# Designing a minibinder against a heme-binding protein

The site on this heme-binding protein from Alphaproteobacteria posed a problem of mixed chemistry. Nonpolar patches lay among acidic and basic side chains, so a binder had to cover greasy surface without stranding charges away from water. All structures and binding effects described here were predicted from computer models, not measured.

Target sequence: MSTPLIIETHSLSLEAAKAIADRAIAKAQEMNVNIHVHVTDYTGEILVYQRMPGAPLPARDIAEKKAYTAANYKVATDIWAAKLAKKPNVAQGLSHHPKIILIGGGVPIIIEDKLVGAIGIAGAQEEQDIQIANHALAALK

Starting binder, 92 residues: DFDFLDASKDGKLSMDELKFVFTLRFISYIQYYFFFEGEFDIDIDEFLDEFWEHTKKNLKLYELSEEEEEELEEWFYKRGRELLEEYLAANQ

Computed backbone of the complex, before any changes:
């Protein structure tokens, strides 16, 4: 059997990324909070970014790191943070990475068992960020 | 075709939407585990309990009735076990 020279990857379409971001913004508006939303491809590279005026500007980078972390580690950032609470040396080491963040609100996007992207939400309380992300991803159903 | 689901006029997710989202979150958690933890012997009940305990914290903002939460829990322990066992069988 020959070793493959190339691999296939799958990425979220721009249209899907826009729909997911719009749904996140609509949910944040309903909750009366202001957020940053990043929807990325499977590598964590941005496909869509939207900012509500009034969202704290530092949350822009936080939302980006949540999406990047979720895409590259294939795990919701709230789950990963809870898991790593039992491994504080690992959590501390990872926190020095400029693009990794262990705060809930990042969720990978899986379609047909394939990682295709991620969403990152920041600007509200952590639990609200998580709820907004989950609500946005329900659009894929 | 991406439609915003009309789960409710107040923006709540339906039970089917919740099951869909938490299925995605659980599948990614299984993939994460094998990517980083390797091929360990897994105590299936502990694995499911860990994920479900965390999921209950996320559910607090959904204002589910006791009956709805029980339905979601029963669904998860049945469906989550099936998913995990299928993954374990496929990766032996």
């Amino acid at each position: 059997m020959s070793t493959p020279l190339i691999i296939e990857t799958h990425s979220l379409s721009l249209e899907a990324a826009k729909a997911i971001a719009d749904r996140a913004i609509a949910k944040a508006q309903e909750m009366n909070v202001n957020i940053h939303v990043h929807v990325t491809d499977y590598t964590g590279e941005i496909l869509v970014y939207q900012r509500m005026p009034g969202a704290p500007l530092p949350a822009r980078d936080i939302a980006e790191k949540k999406a990047y972390t979720a895409a590259n580690y294939k795990v919701a950032t709230d789950i990963w943070a809870a898991k790593l609470a039992k491994k504080p040396n690992v959590a501390q080491g990872l926190s020095h990475h400029p693009k990794i963040i262990l705060i809930g609100g990042g969720v990978p996007i899986i379609i047909e068992d394939k990682l295709v992207g991620a969403i990152g939400i920041a600007g509200a309380q952590e639990e609200q960020d998580i709820q907004i992300a989950n609500h946005a991803l329900a659009a894929l159903k | 075709d991406f439609d915003f689901l009309d789960a409710s006029k107040d923006g709540k997710l339906s039970m089917d939407e919740l099951k869909f989202v938490f299925t995605l979150r659980f599948i990614s958690y299984i993939q994460y585990y094998f990517f980083f933890e390797g091929e360990f012997d897994i105590d299936i009940d502990e694995f499911l309990d860990e994920f479900w305990e965390h999921t209950k914290k996320n559910l607090k903002l959904y204002e589910l009735s006791e009956e709805e939460e029980e339905e979601l829990e029963e669904w998860f322990y049945k469906r989550g076990r099936e998913l995990l066992e299928e993954y374990l069988a496929a990766n032996q």

The binder met the target through an N-terminal loop and two helices. Each variant was built on the running best and compared with it. Mutations always refer to the binder.

## 1. Y32->F

Y32, in helix 1, packed against target V75 and W80 and hydrogen-bonded to W80. In the Y32->F variant, the predicted interaction with the target was weakened. Phenylalanine kept the packing but lacked the hydroxyl, so the missing hydrogen bond may have mattered in this setting. Binder F2 also lost contact with target A16.

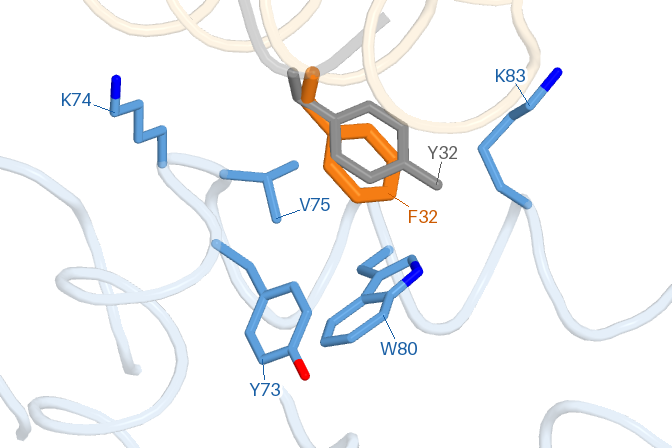
Y32->F near target V75 and W80, with the old side chain gray, the new one orange and target residues blue. Dashes in these pictures mark polar contacts in a single prediction; only those that persist from model to model count as bonds in the text.

## 2. L61->M

L61, in helix 2, lay against target E127 and Q131, its backbone hydrogen-bonded to Q131. Predicted affinity turned out essentially unchanged, and leucine stayed. Methionine also reached target I130 but lost the backbone bond, perhaps an even trade.

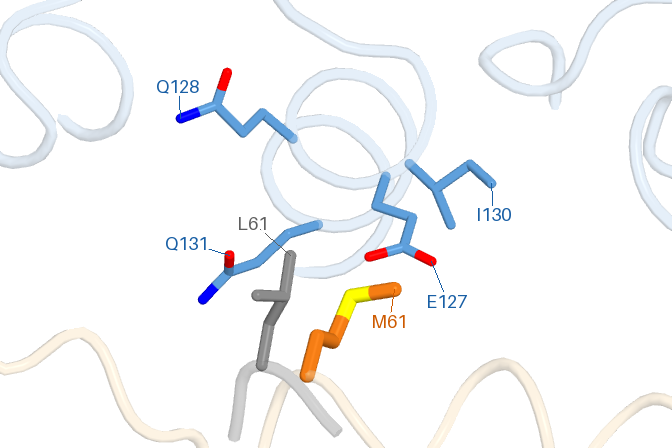
L61->M beside target E127, I130 and Q131.

## 3. L5->E

L5, in the loop, made no lasting contact with the target. According to the prediction, L5->E made the binder better at holding the target, and it became the running best. Glutamate made no lasting contact either, so the contacts did not explain the gain. A charged side chain may simply have suited this loop position better.

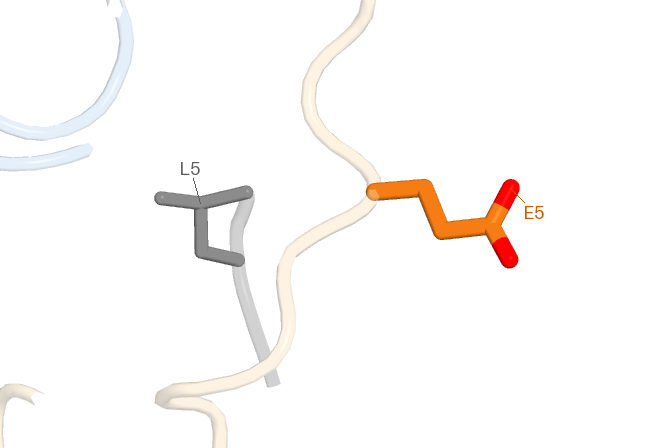
L5->E, with the old binder laid onto the new pose and no target residue close enough to draw.

## 4. F4->L + K12->Y + R25->N + E50->K

In the loop, F4 rested on target A19, while K12 had no steady partner. R25, in helix 1, formed a salt bridge with target D78 and a hydrogen bond with N134. E50, in helix 2, paired with target K83 and K86.

The predicted interaction was greatly weakened, and the model could not place the variant reliably. Removing one charge and reversing another opposite target lysines were plausible causes, though neither was tested alone.

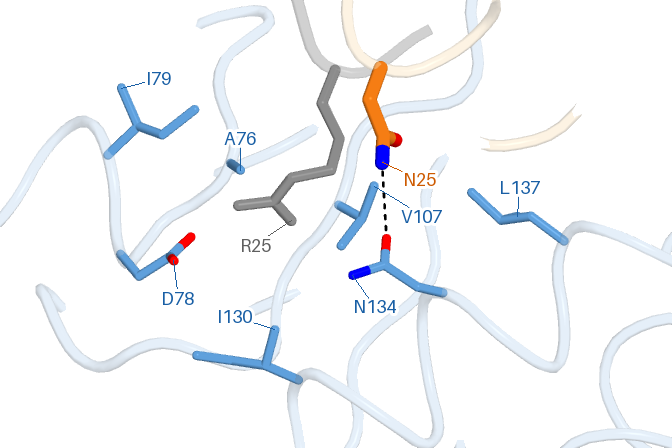
R25->N with target D78, I79 and N134.

## 5. I27->R

I27, in helix 1, only grazed target I110 and D113. Predicted affinity following I27->R turned out lower. Arginine formed a salt bridge with target D113, but binder E37 lost its own with target K87. An ion pair at the edge of an interface competes with water and may have offered little in return.

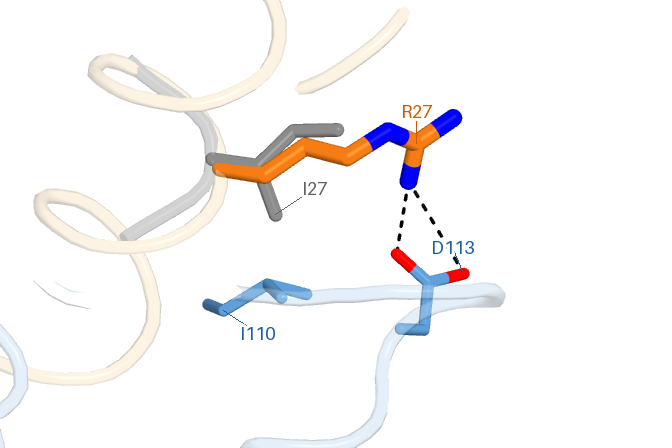
I27->R beside target I110 and D113.

## 6. I27->H

Histidine next replaced the same lightly engaged isoleucine. The prediction made this binder worse at holding the target. H27 packed against target I110 and new contacts appeared elsewhere, but binder S28 left target P108 and I110, and binder R25 lost its bond to target N134. Both replacements for I27 seemed to disturb other parts of helix 1.

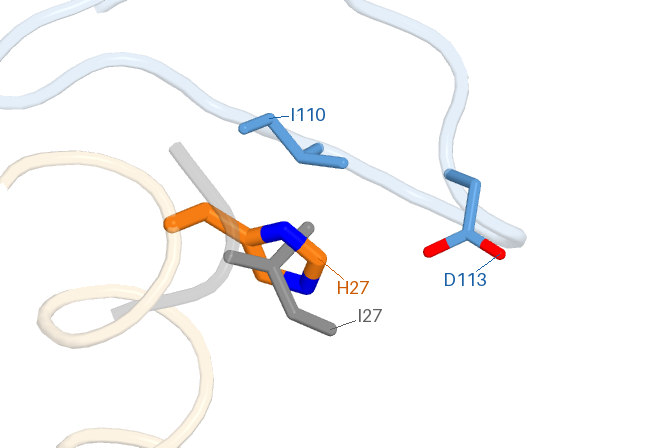
I27->H beside target I110 and D113.

## 7. S28->W

S28, in helix 1, sat against target strand residues P108 and I110. In the S28->W variant, the predicted interaction was severely weakened. Tryptophan touched the same residues, but binder L24 left target I110, binder F51 left target I79, and binder Q31 lost its bond to the backbone of target D113. The large ring probably kept the helix from seating properly.

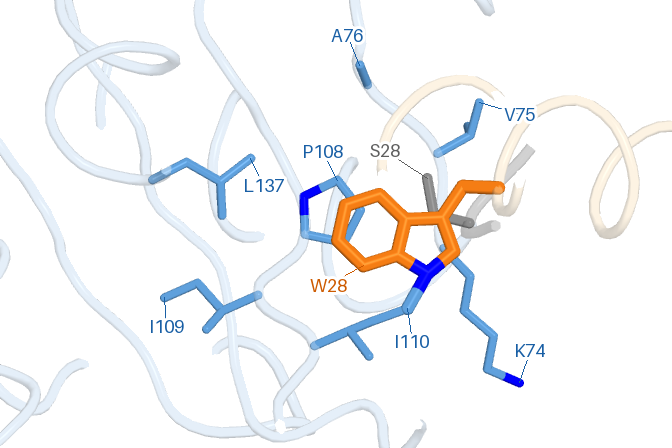
S28->W among target V75, P108 and I110.

## 8. F36->Y

F36, in helix 1, packed against target Y73. Computed affinity came out about the same, and phenylalanine was retained. Tyrosine kept the contact, and its hydroxyl apparently found no partner.

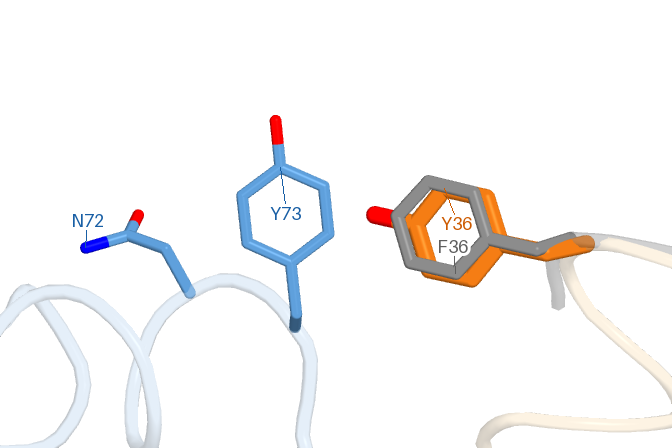
F36->Y beside target N72 and Y73.

## 9. F4->L + L13->F + D16->N + E50->W

Loop residues F4 and L13 lay on target A19 and H135, respectively. D16, in helix 1, brushed target K141, and E50 paired with target K83 and K86.

According to the prediction, this binder was much worse at holding the target. F13 and N16 kept similar contacts, L4 scarcely reached target A19, and W50 traded salt bridges for packing on target I79, A82 and K83. The binder shifted, loosening contacts in both helices, though no single mutation could be blamed.

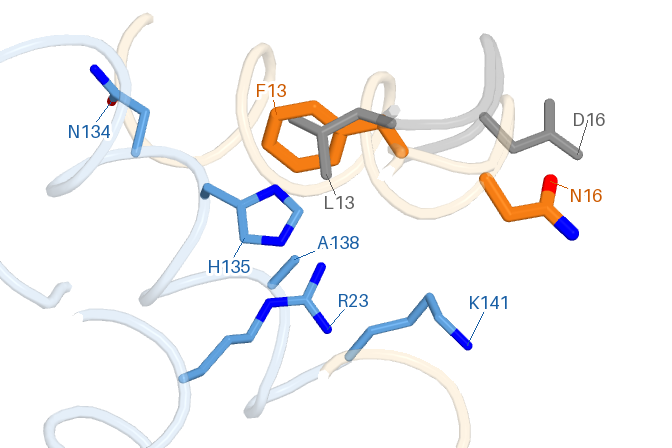
L13->F + D16->N near target H135, A138 and K141.

## 10. D6->P + L13->S + F20->L + F51->H

D6, in the loop, grazed target R23, and L13 lay on target H135. F20, in helix 1, covered target A138, L140 and K141, while F51, in helix 2, met target I79.

The modelled interaction was weakened. P6 remained marginal, S13 and H51 hardly reached their partners, and L20 lost target L140. Reduced nonpolar packing probably outweighed a new hydrogen bond from binder E17 to target H135.

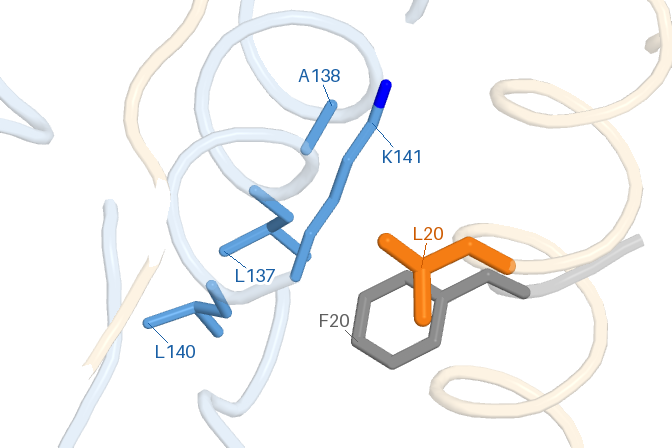
F20->L near target A138, L140 and K141.

## 11. S8->T + D10->Q + F35->E + H54->Y

In the loop, S8 had no steady partner and D10 brushed target E30. F35, in helix 1, grazed target K74. H54, in helix 2, lay against target D78 and I79, hydrogen-bonding to D78.

Predicted affinity turned out higher, and all four mutations entered the running best. T8 lightly touched target A26, while Q10 packed on target A26 and E30 and bonded to the A26 backbone. E35 formed a salt bridge with target K74, and Y54 exchanged target D78 for packing across I79, A82 and K83. Removing an acid near target E30, pairing a lysine and extending a ring could each have helped, but their shares were unresolved.

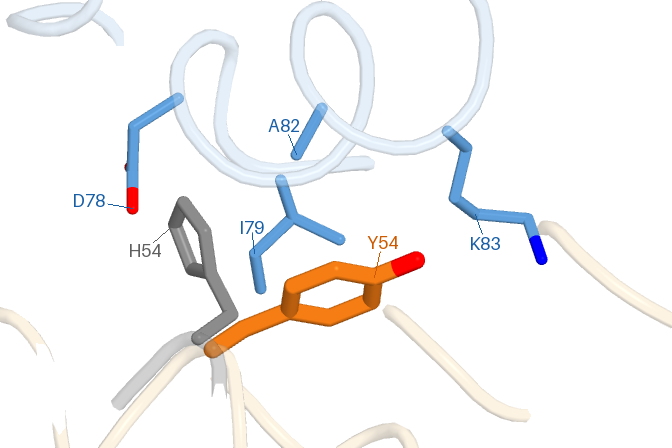
H54->Y with target D78, I79, A82 and K83.

## 12. F4->G + I27->K + S28->V + Y29->D

F4 rested on target E15 and A19, and I27 skimmed target I110 and D113. S28 met target P108 and I110 and now bonded to the K74 backbone. Its neighbor Y29 packed on target I79 and K83, hydrogen-bonding to K83.

The prediction left this binder far worse at holding the target. G4 lost its contacts, V28 added target V75 but lacked the hydrogen bond, and D29 barely reached its partners. A salt bridge from binder K27 to target D113 apparently could not offset these losses.

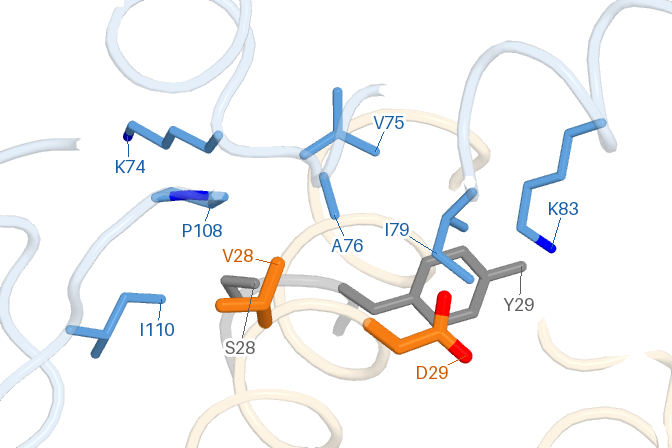
S28->V + Y29->D near target K74, I79, K83 and P108.

## 13. F2->V + Q10->Y + F20->E + E50->W

F2, in the loop, packed on target A19, A139 and L140. Q10 met target A26 and E30, F20 covered target A138, L140 and K141, and E50 paired with target K83.

In this variant, the predicted interaction was greatly weakened. V2 disengaged, E20 only brushed target L140, Y10 lost the bond to the target A26 backbone, and W50 again replaced ion pairing with packing. Uncovering the nonpolar patch around target L140 was one likely contributor.

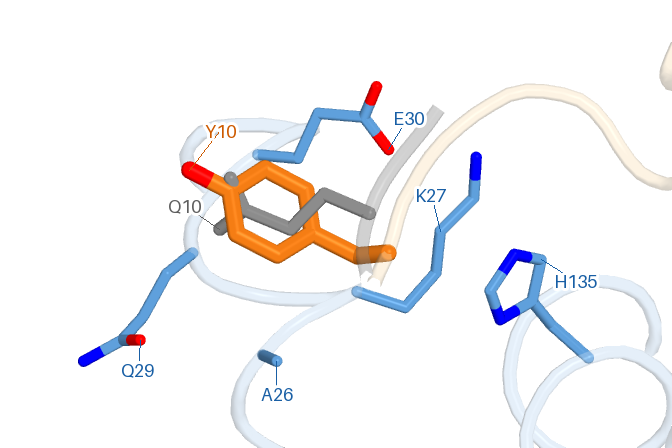
Q10->Y near target A26, K27 and E30.

## 14. D6->P + E17->S + F22->Y + E37->A

D6 and F22 lightly touched target R23 and N134, respectively. In helix 1, E17 paired with target R23 and packed on A138, while E37 paired with target K83 and K87.

Computed affinity turned out much lower, and no dependable binding arrangement emerged. Losing the glutamates that faced target cations may have been responsible, although proline could also have distorted the loop.

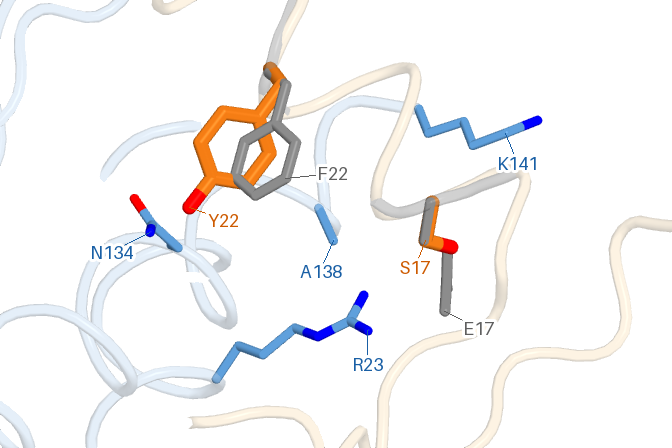
E17->S + F22->Y laid onto the earlier design's pose, near target R23, N134 and A138.

## 15. N58->M

N58, in helix 2, hydrogen-bonded to target D78. According to the prediction, N58->M improved the binder's hold, and it joined the running best. Methionine gave up that bond and packed against target I130. Burying nonpolar surface was probably worth more than a hydrogen bond that water could replace, especially as binder R25 still paired with target D78.

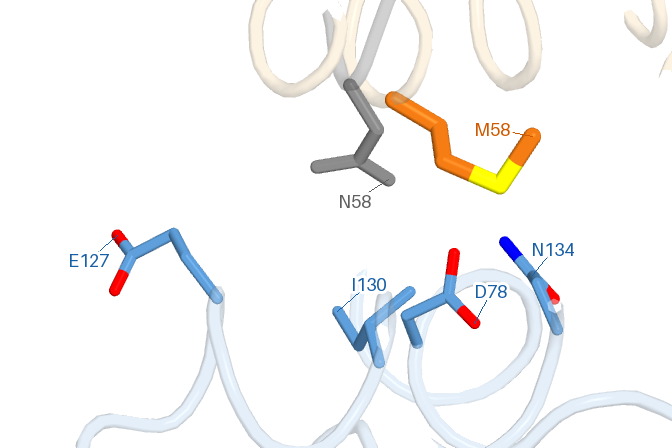
N58->M near target D78 and I130.

## 16. S28->L + E35->D + E37->L + Y54->H

S28 bonded to the target K74 backbone and met P108 and I110. E35 and E37 paired with target K74 and K83, respectively, and Y54 covered target I79, A82 and K83.

The predicted interaction was severely weakened. L28 kept the packing without the hydrogen bond, D35 and L37 disengaged, and H54 returned to target D78 and I79. As with S28->W, binder Q31 lost its bond to target D113. Crowding and broken salt bridges may both have contributed.

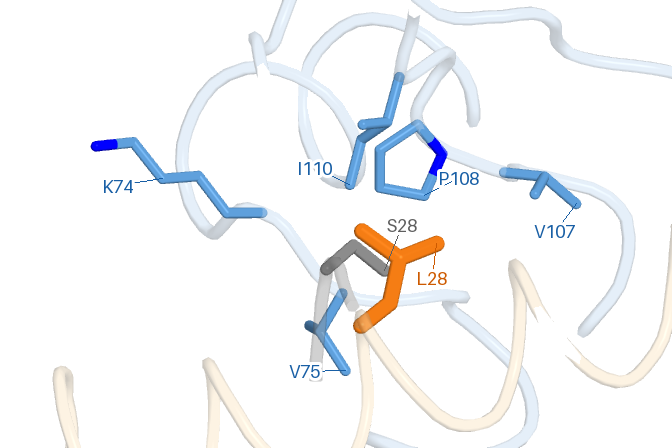
S28->L among target K74, P108 and I110.

## 17. Y32->F

Y32 now packed against target Y73, K74, V75, W80 and K83, still hydrogen-bonding to W80. This time predicted affinity was essentially unchanged, and tyrosine stayed. Phenylalanine kept all the packing, and binder Q31 gained contact with target K74. The ring's broader contacts may have made the hydroxyl more dispensable than in the starting design.

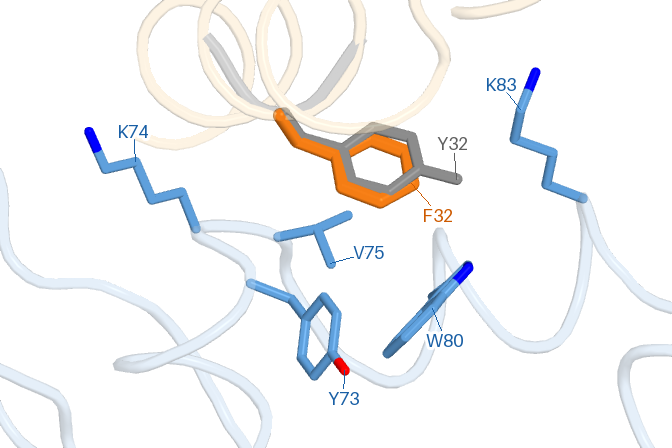
Y32->F among target Y73, K74, V75, W80 and K83.

## 18. F4->M

F4 lay on target A16 and A19. The prediction made F4->M no better or worse at holding the target, and it was not adopted. Methionine kept only target A19, which apparently sufficed. Binder K9 also moved off target R23, losing packing but easing a like-charge approach.

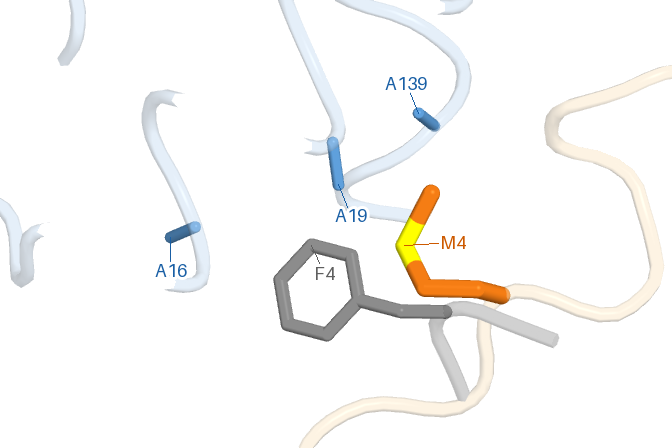
F4->M near target A16, A19 and A139.

## 19. F2->L

F2 packed against target A139 and L140. In the F2->L variant, the modelled interaction was preserved, and the running best stood. Leucine kept target L140 and exchanged A139 for A16, suggesting that this patch did not require an aromatic ring.

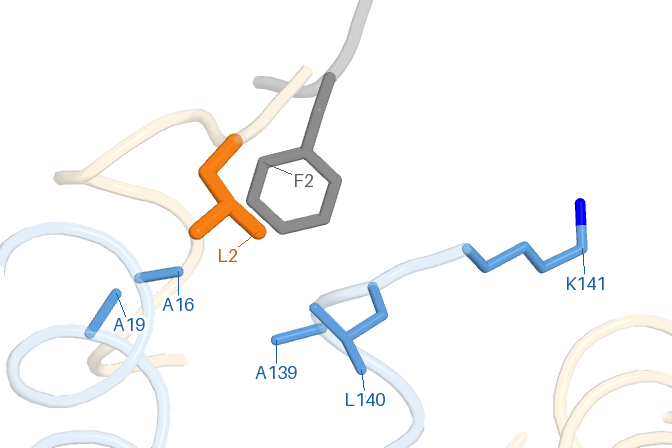
F2->L near target A16, A139 and L140.

## What this target wants from a binder

The best design carried L5->E + S8->T + D10->Q + F35->E + H54->Y + N58->M. It had a confidently modelled interface and was predicted to bind far better than the start.

Final binder: DFDFEDATKQGKLSMDELKFVFTLRFISYIQYYFEFEGEFDIDIDEFLDEFWEYTKKMLKLYELSEEEEEELEEWFYKRGRELLEEYLAANQ

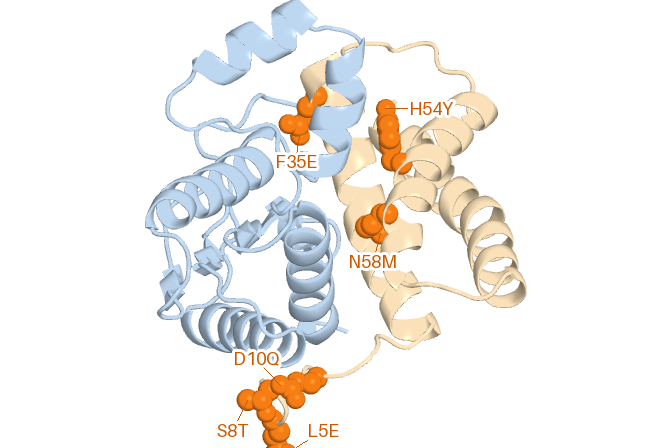
The final complex, with the target pale blue, the binder pale orange and side chains that differ from the start as orange spheres.

The predictions favored nonpolar coverage along the interface: binder F2 and F20 near target L140, F4 on A19, L13 on H135, Y29, F51 and Y54 around I79, and M58 on I130. Binder position 32 held an aromatic ring against target V75 and W80, with tyrosine the safer choice. Conservative swaps at binder positions 2, 4, 36 and 61 were tolerated.

They also favored matched charges, with binder E17 facing target R23, R25 facing D78, E35 facing K74, and E37 and E50 facing K83, although this evidence came from combined mutations. In the binder's loop, glutamate was preferred to leucine at position 5, and Q10 reached the target backbone.

The predictions argued against bulk at binder position 28, where serine fitted against target P108 and I110, against replacing binder I27 with arginine or histidine, and against new contacts made at the expense of established ones.